An antibody Fv against an AlpA family phage regulatory protein

The starting design was an antibody Fv modelled against an AlpA family phage regulatory protein from Thiothrix. Its heavy chain sat mainly on a helix of the target, while its light chain lay across the neighbouring loops.

Target: MTEVTQQTRAQRQAERLHFNKIAAENFPQVGNVRANQSAAYLGLGLSTFWLYVEQGRIKRPIKYGVRVSVWDAVYIHQLRETGIPPAPKKTAGEAA

Starting design: VH: QVQLQESGPGLVKPSQTLSLTCSFSGFSMATTGQMVGWIRQPSGKGLEWLAYILASGFKLYNPSLKSRLTISKDTSKNQVSLKITSVTAADTAVYFCARIKYMSFDYWGQGTLVTVSS VL: DIQMTQSTSSLSASVGDRVTITCRASQRIDYRLAWYQQKPGKAVKLLIYYANYLQSGVPSRFSGSGSGTDYTLTISSLQQEDFATYFCQQYESLPYTFGQGTKLEIK

This is the structural model for those sequences.
Amino acid sequence: MTEVTQQTRAQRQAERLHFNKIAAENFPQVGNVRANQSAAYLGLGLSTFWLYVEQGRIKRPIKYGVRVSVWDAVYIHQLRETGIPPAPKKTAGEAA
Amino acid sequence: QVQLQESGPGLVKPSQTLSLTCSFSGFSMATTGQMVGWIRQPSGKGLEWLAYILASGFKLYNPSLKSRLTISKDTSKNQVSLKITSVTAADTAVYFCARIKYMSFDYWGQGTLVTVSS
Amino acid sequence: DIQMTQSTSSLSASVGDRVTITCRASQRIDYRLAWYQQKPGKAVKLLIYYANYLQSGVPSRFSGSGSGTDYTLTISSLQQEDFATYFCQQYESLPYTFGQGTKLEIK
Repeated sequence: MTEVTQQTRAQRQAERLHFNKIAAENFPQVGNVRANQSAAYLGLGLSTFWLYVEQGRIKRPIKYGVRVSVWDAVYIHQLRETGIPPAPKKTAGEAA
Repeated sequence: QVQLQESGPGLVKPSQTLSLTCSFSGFSMATTGQMVGWIRQPSGKGLEWLAYILASGFKLYNPSLKSRLTISKDTSKNQVSLKITSVTAADTAVYFCARIKYMSFDYWGQGTLVTVSS
Repeated sequence: DIQMTQSTSSLSASVGDRVTITCRASQRIDYRLAWYQQKPGKAVKLLIYYANYLQSGVPSRFSGSGSGTDYTLTISSLQQEDFATYFCQQYESLPYTFGQGTKLEIK
């Protein structure tokens, strides 16, 4: 156990907030963006961003190969400006 | 009580620039969460999206018309404007402005007819 | 570009009928679809957003359904004021595109 555990936690939080601010300030007008950039620009935690993707509130990413997921920056701008919609409803007669 | 109203010249000669203004009330573009866009409907034809402008000033254009379109806003006057250059008879249409929320056009103006004719 | 097809351009029905209007996208749009009503002499009205959410102030006889590429607007009991043209619109990708419209005529 290190003596700097409380200071390290506060430092890590400050670094995350700084990264989020820079990512939001430098968010591209066009081109592809990744989940952490998009979450920061939308003011969301990364886990919340992925929850919204799972819920359908944010559309699924474009995949390059197996592990790279991206979104169109224009789409993320539109979400920020017009609101992130509620999850789609599924009727009893449609696929679950 | 969101309301939008289009104003335009009515008649424009070919090759000239068509200028349209959308005046709105019941919301402001000073804050995020509001976008205004333009849609047109030629007589007897379908609807065609033209452009959006975001509260931030970010602009989106229909790619097929992008070279001729300019959208702008005046946030203090609650106005959004659209210009279409080098008009032809194909630009004769009813022009609508509308607010966008959740990426849908939730409130529309009544529309204004613009005719391009010599 | 995503093409939106409304297979029926004109449809006749009586007051009280159940009416369905269909819309097909040329590729998957995953609920990113709106329905609009256009009446002569009136502003265009949003009825349904995100495929099946009812816009505030729209009567509950209107409903939306569908997924993927195929979507339906339903009017459960047609009223006199429902005479109009109905358009679908996708907002999955630019340019945003509309169906050509279905004109609903009341006998």

Everything said here about structure and binding comes from computational prediction, not measurement. Binder residues carry H: for heavy or L: for light and are numbered sequentially along each chain; target residues have no prefix.

At the start, the heavy chain loops gathered around Val74, His77, Gln78, Glu81 and Thr82 on the helix, and H:Tyr102 lay along Gly83 to Pro86. The light chain followed Pro86 to Lys89 and also reached Gly56, Lys59 and Arg60. Each step made one change to the working design, meaning the best design so far.

The first step changed H:Gly33 to Asp in CDR-H1 and left predicted binding where it was. Glycine had made a backbone-to-backbone hydrogen bond with Glu81, and aspartate kept it. Such a bond needs no particular side chain, which may explain the tolerance. As after every tie, the working design stayed unchanged.

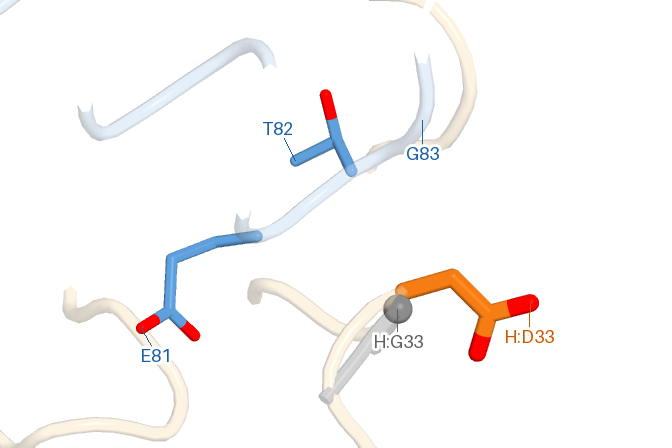
H:Gly33 to Asp, with the old residue in gray, the new in orange, and target Glu81, Thr82 and Gly83 in blue. These views use one predicted model apiece and draw its polar contacts as dashes; the description keeps to bonds found in a majority of the models.

With L:Asn52 changed to Leu in CDR-L2, the design was predicted to perform worse. Asparagine had rested against Lys89 and exchanged hydrogen bonds with it, whereas the leucine variant could not be placed reliably on the target. Leucine is similar in size but nonpolar, so the site may prefer a polar side chain. Asparagine stayed.

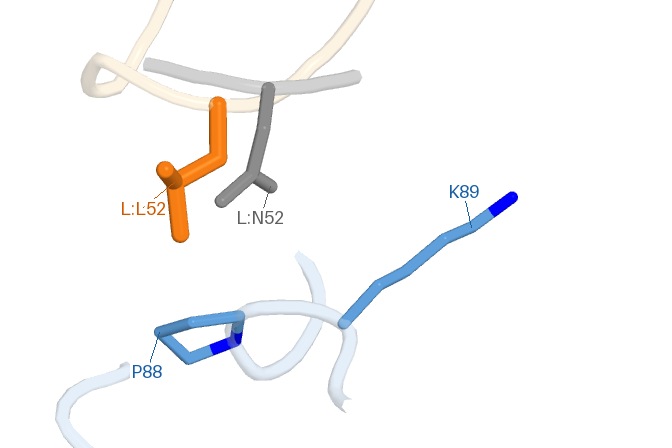
L:Asn52 to Leu, beside target Pro88 and Lys89.

Changing H:Met103 to Gln in CDR-H3 seemed to leave modelled complex formation unaffected. Methionine had packed against Tyr75 and Gln78 and bonded to Thr82 through its backbone; glutamine only grazed them. Nearby CDR-H3 contacts with Thr82 and Gly83 also went, while L:Tyr31 gained a hydrogen bond to Glu94. The contacts do not readily explain the tie.

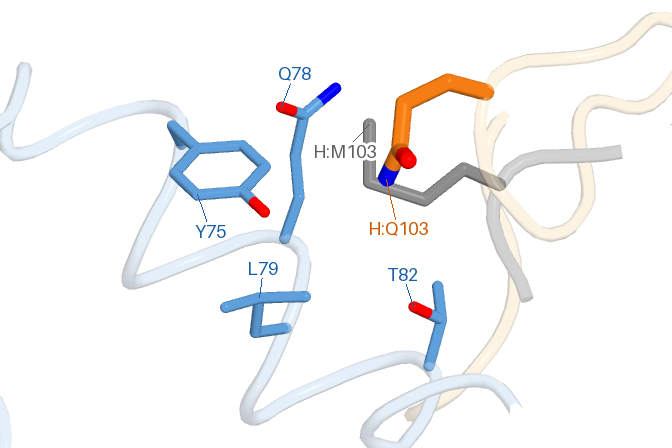
H:Met103 to Gln, among target Tyr75, Gln78, Leu79 and Thr82.

For H:Phe58 to Lys in CDR-H2, the computed interface bound no differently. The ring had lain against Gln29, Val74 and His77. Lysine kept the His77 contact and hydrogen-bonded to the side chain and backbone of Gln29, so polar bonds may have made up for lost packing.

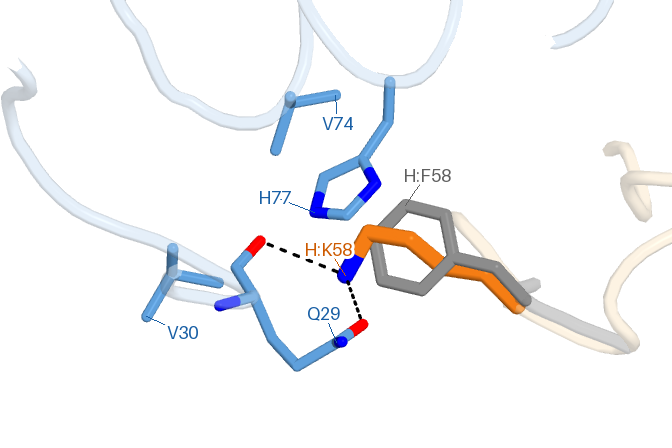
H:Phe58 to Lys, with target Gln29, Val74 and His77.

L:Arg32 to His in CDR-L1 produced far looser predicted binding and was dropped. Arginine had stretched along Lys59 and hydrogen-bonded to the backbone of Gly56. With histidine, no dependable binding arrangement emerged. A short ring probably cannot match the reach of arginine's long, flexible side chain.

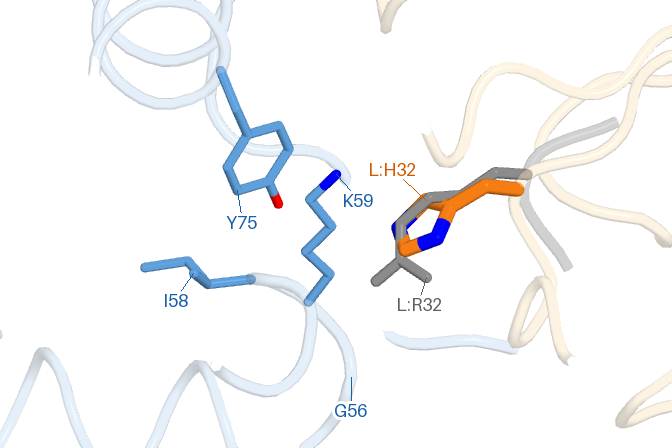
L:Arg32 to His, near target Gly56, Ile58, Lys59 and Tyr75.

For H:Ile100 to Val in CDR-H3, binding was expected to be stronger, and this variant became the working design. Isoleucine had packed against Thr82, while valine, one carbon smaller, held no consistent contact. H:Tyr102 lost its contacts with Thr82 and Gly83, and H:Phe58 left Gln29, but L:Tyr31 bonded to Glu94 and L:Glu92 settled against Lys59. Less bulk may have let the Fv seat itself better, though the contacts alone do not account for the gain.

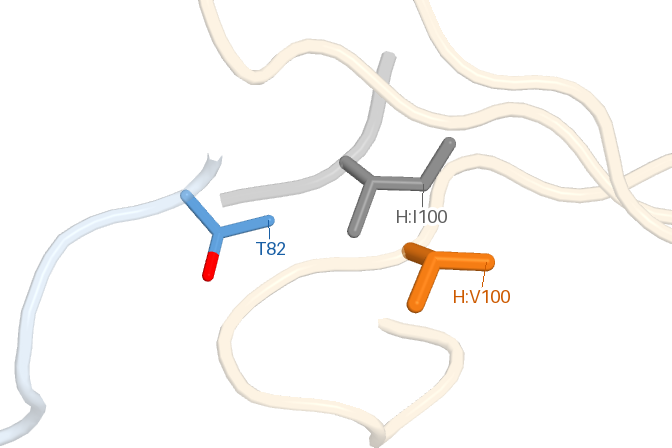
H:Ile100 to Val, beside target Thr82.

Placed in this working design, L:Tyr53 to Gly in CDR-L2 shifted predicted binding sharply for the worse. Tyrosine had covered Pro88 and Lys89 and hydrogen-bonded to the backbone of Ala87; the glycine variant had no trustworthy placement. Losing the ring presumably removed a broad surface suited to proline and may also have slackened the loop. Tyrosine was retained.

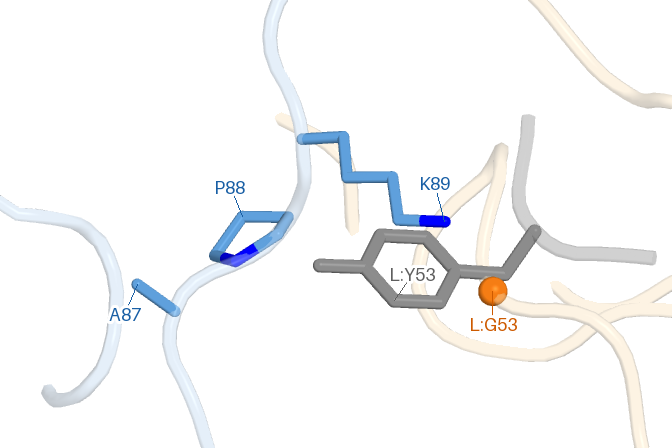
L:Tyr53 to Gly, with target Ala87, Pro88 and Lys89.

In the same loop, the L:Tyr50 to Asn form was predicted to perform on a par with the working design. Tyrosine's packing against Pro85, Pro86 and Pro88 gave way to a hydrogen bond with the backbone of Pro86. The heavy chain gained contacts with Gln29, His77 and Gly83 and lost a bond to Glu81, so the exchanges may have balanced.

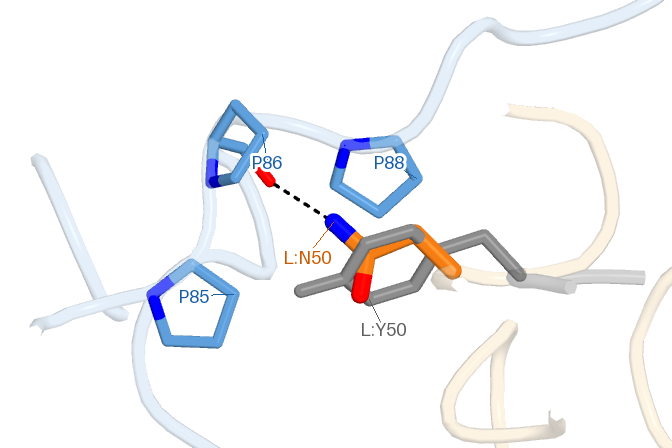
L:Tyr50 to Asn, alongside target Pro85, Pro86 and Pro88.

H:Gly33 to Thr appeared to disfavor complex formation in the model and was not kept. Glycine by now only brushed Glu81 and Thr82. Threonine packed against Glu81, and other heavy chain contacts formed, while L:Glu92 lost its packing with Lys59. Since aspartate had been tolerated in the starting design, the trouble may have been threonine's branching close to the backbone.

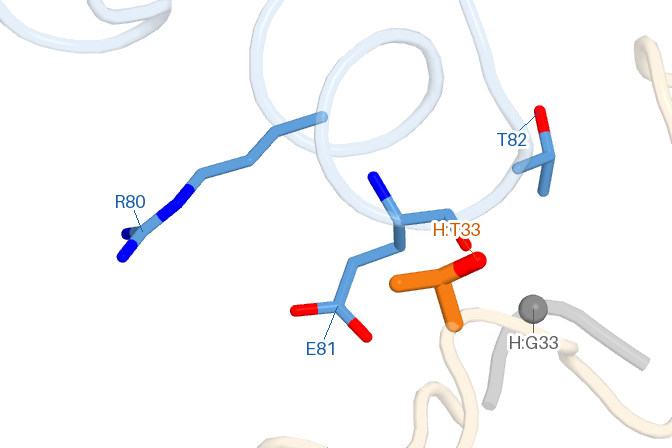
H:Gly33 to Thr, near target Arg80, Glu81 and Thr82.

For H:Met35 to Ala in CDR-H1, the modelled interface bound better, and the change was carried forward. Methionine had pressed on Thr82, whereas alanine scarcely reached Glu81 or Thr82. H:Leu54, H:Phe58 and H:Leu60 gained packing with His77, Gln29 and Gln78 respectively, although L:Arg32 lost its bond to Gly56 and L:Glu92 its packing with Lys59. Removing bulk plausibly let CDR-H2 close onto the helix.

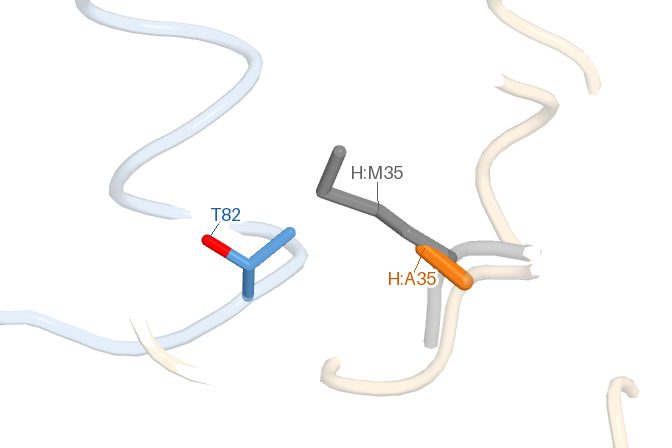
H:Met35 to Ala beside target Thr82, with the old binder laid onto the new pose.

H:Phe58 to Met produced equivalent predicted binding, so phenylalanine remained. Methionine held on to His77 but gave up the ring's contacts with Gln29 and Val74. Elsewhere H:Thr32 met Glu81 and L:Tyr49 met Pro86. As with lysine, the result suggested that an aromatic ring was optional here.

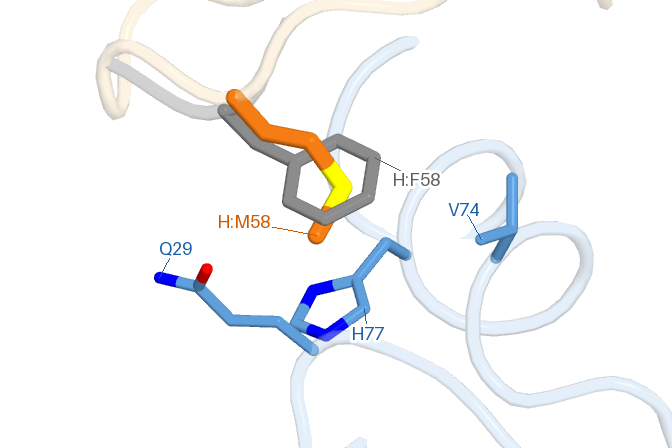
H:Phe58 to Met, with target Gln29, Val74 and His77.

For L:Asn52 to Thr, expected binding was level with that of the working design. Threonine still lay against Lys89 but lacked asparagine's hydrogen bond to its backbone. That bond therefore looked dispensable, and leucine's earlier cost may have come from its greater bulk or its hydrophobicity.

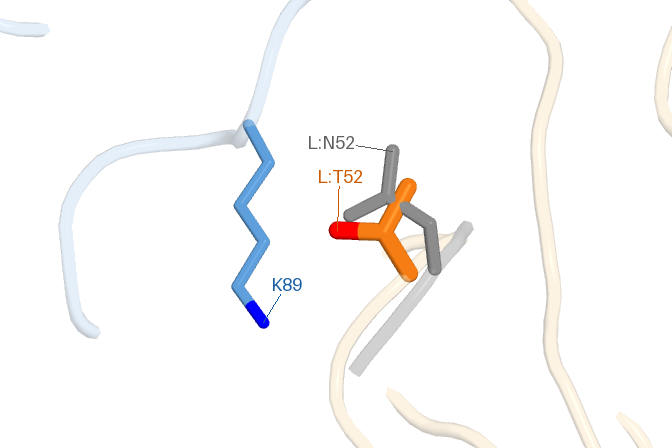
L:Asn52 to Thr, next to target Lys89.

L:Tyr91 to His in CDR-L3 shifted predicted binding favorably and entered the working design. Neither residue made a lasting contact with the target. The backbone of H:Gly33 gained a hydrogen bond to Glu81, and L:Tyr49 gained packing with Pro86. The effect was presumably indirect, perhaps through the way a smaller ring fitted among the binder's own loops.

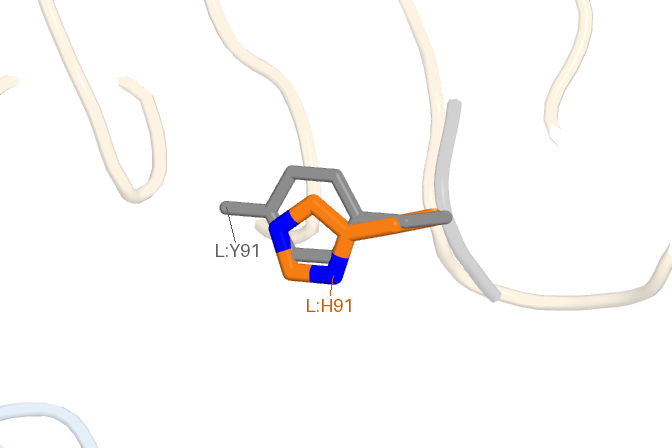
L:Tyr91 to His, with no target residue close enough to be drawn.

The H:Val100 to Thr form was predicted to perform worse, and valine stayed. Valine had by then come to rest against Thr82, and threonine did the same. Hydrogen bonding to Glu81 was rearranged at H:Gly33 and added at H:Ser56. The two side chains have nearly the same shape, so the likely cost was putting a hydroxyl where a methyl group fitted better.

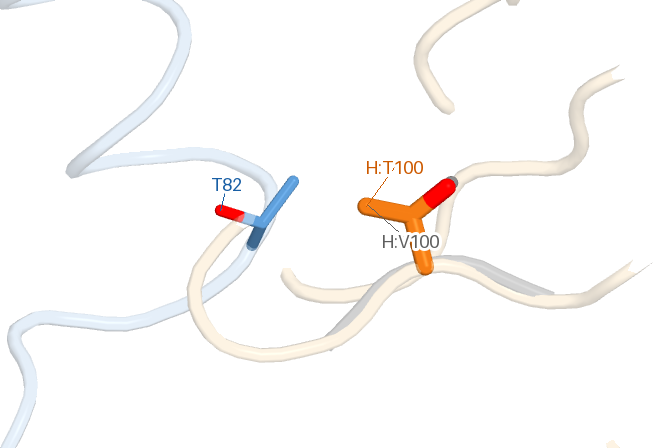
H:Val100 to Thr, beside target Thr82.

H:Ala35 to Lys strongly disfavored modelled complex formation and was discarded. Where alanine had hardly met the helix, lysine hydrogen-bonded to Gln78. However, H:Gly33 and H:Gln34 lost their backbone bonds to Glu81 and H:Leu54 left His77, and new contacts elsewhere with Glu81, Arg60 and Lys90 did not compensate. Together with methionine, this suggested that long side chains crowd the site, with a confined charge perhaps adding to the penalty.

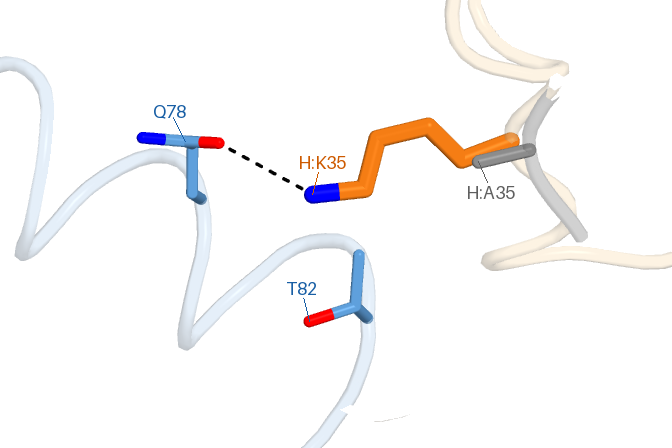
H:Ala35 to Lys near target Gln78 and Thr82, with the old binder laid onto the new pose.

For H:Phe58 to Tyr, the interface was predicted to bind about as before. Tyrosine kept the packing with Gln29 and His77, lost Val74 and added a hydrogen bond to the backbone of Gln29. H:Ala55 and H:Ser56 also bonded to Glu81. New hydrogen bonds often just replace bonds to water, which may be why these brought no clear gain.

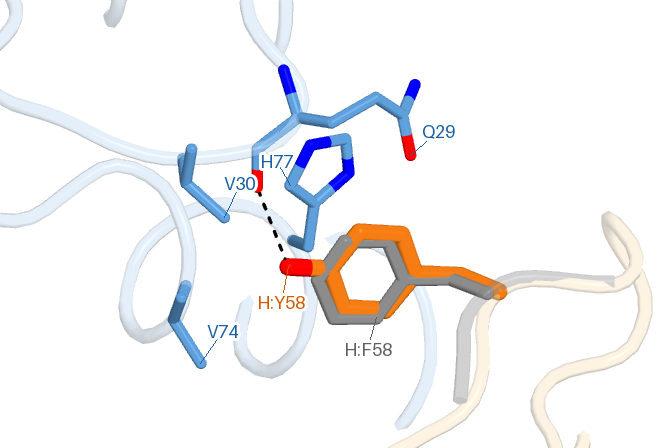
H:Phe58 to Tyr, among target Gln29, Val30, Val74 and His77.

H:Lys101 to Leu in CDR-H3 gave equivalent computed binding and was not adopted. Both side chains only skimmed Thr82, although H:Ala55 and H:Ser56 again picked up bonds to Glu81. With so little direct contact, the charge at this position seemed to matter little.

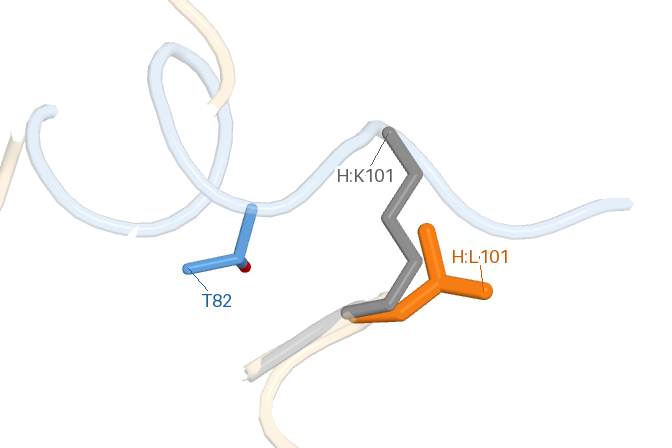
H:Lys101 to Leu, near target Thr82.

The best design overall combined H:Ile100 to Val, H:Met35 to Ala and L:Tyr91 to His. It was predicted to bind far better than the start, and its interface was modelled with confidence.

Final design: VH: QVQLQESGPGLVKPSQTLSLTCSFSGFSMATTGQAVGWIRQPSGKGLEWLAYILASGFKLYNPSLKSRLTISKDTSKNQVSLKITSVTAADTAVYFCARVKYMSFDYWGQGTLVTVSS VL: DIQMTQSTSSLSASVGDRVTITCRASQRIDYRLAWYQQKPGKAVKLLIYYANYLQSGVPSRFSGSGSGTDYTLTISSLQQEDFATYFCQQHESLPYTFGQGTKLEIK

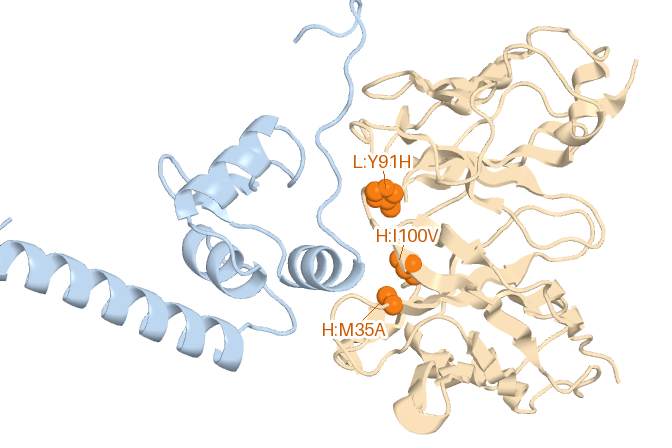
The whole final complex, with the target in pale blue, the binder in pale orange and the side chains that differ from the start as orange spheres.

Along the target's helix, the predictions favored a binder that left room for a close approach. The backbones of H:Gly33 and H:Gln34 held Glu81, H:Tyr102 and H:Met103 bonded to Thr82, and H:Leu54, H:Leu60 and L:Tyr96 packed around His77 and Gln78. This arrangement did best with a small residue at H:35 and a compact, nonpolar one at H:100. Away from direct contact, histidine was preferred to tyrosine at L:91.

Along the target's loops, the predictions favored a long arginine at L:32 against Lys59, a tyrosine at L:53 over the stretch from Pro86 to Lys89, and a small polar residue at L:52. There was latitude at H:58, where every residue tried still reached His77, and for the single alternatives tried at H:101, H:103 and L:50. The changes to avoid were lengthening H:35, especially to lysine, putting threonine at H:33 or H:100 or leucine at L:52, and shortening L:Arg32 or stripping the ring from L:Tyr53.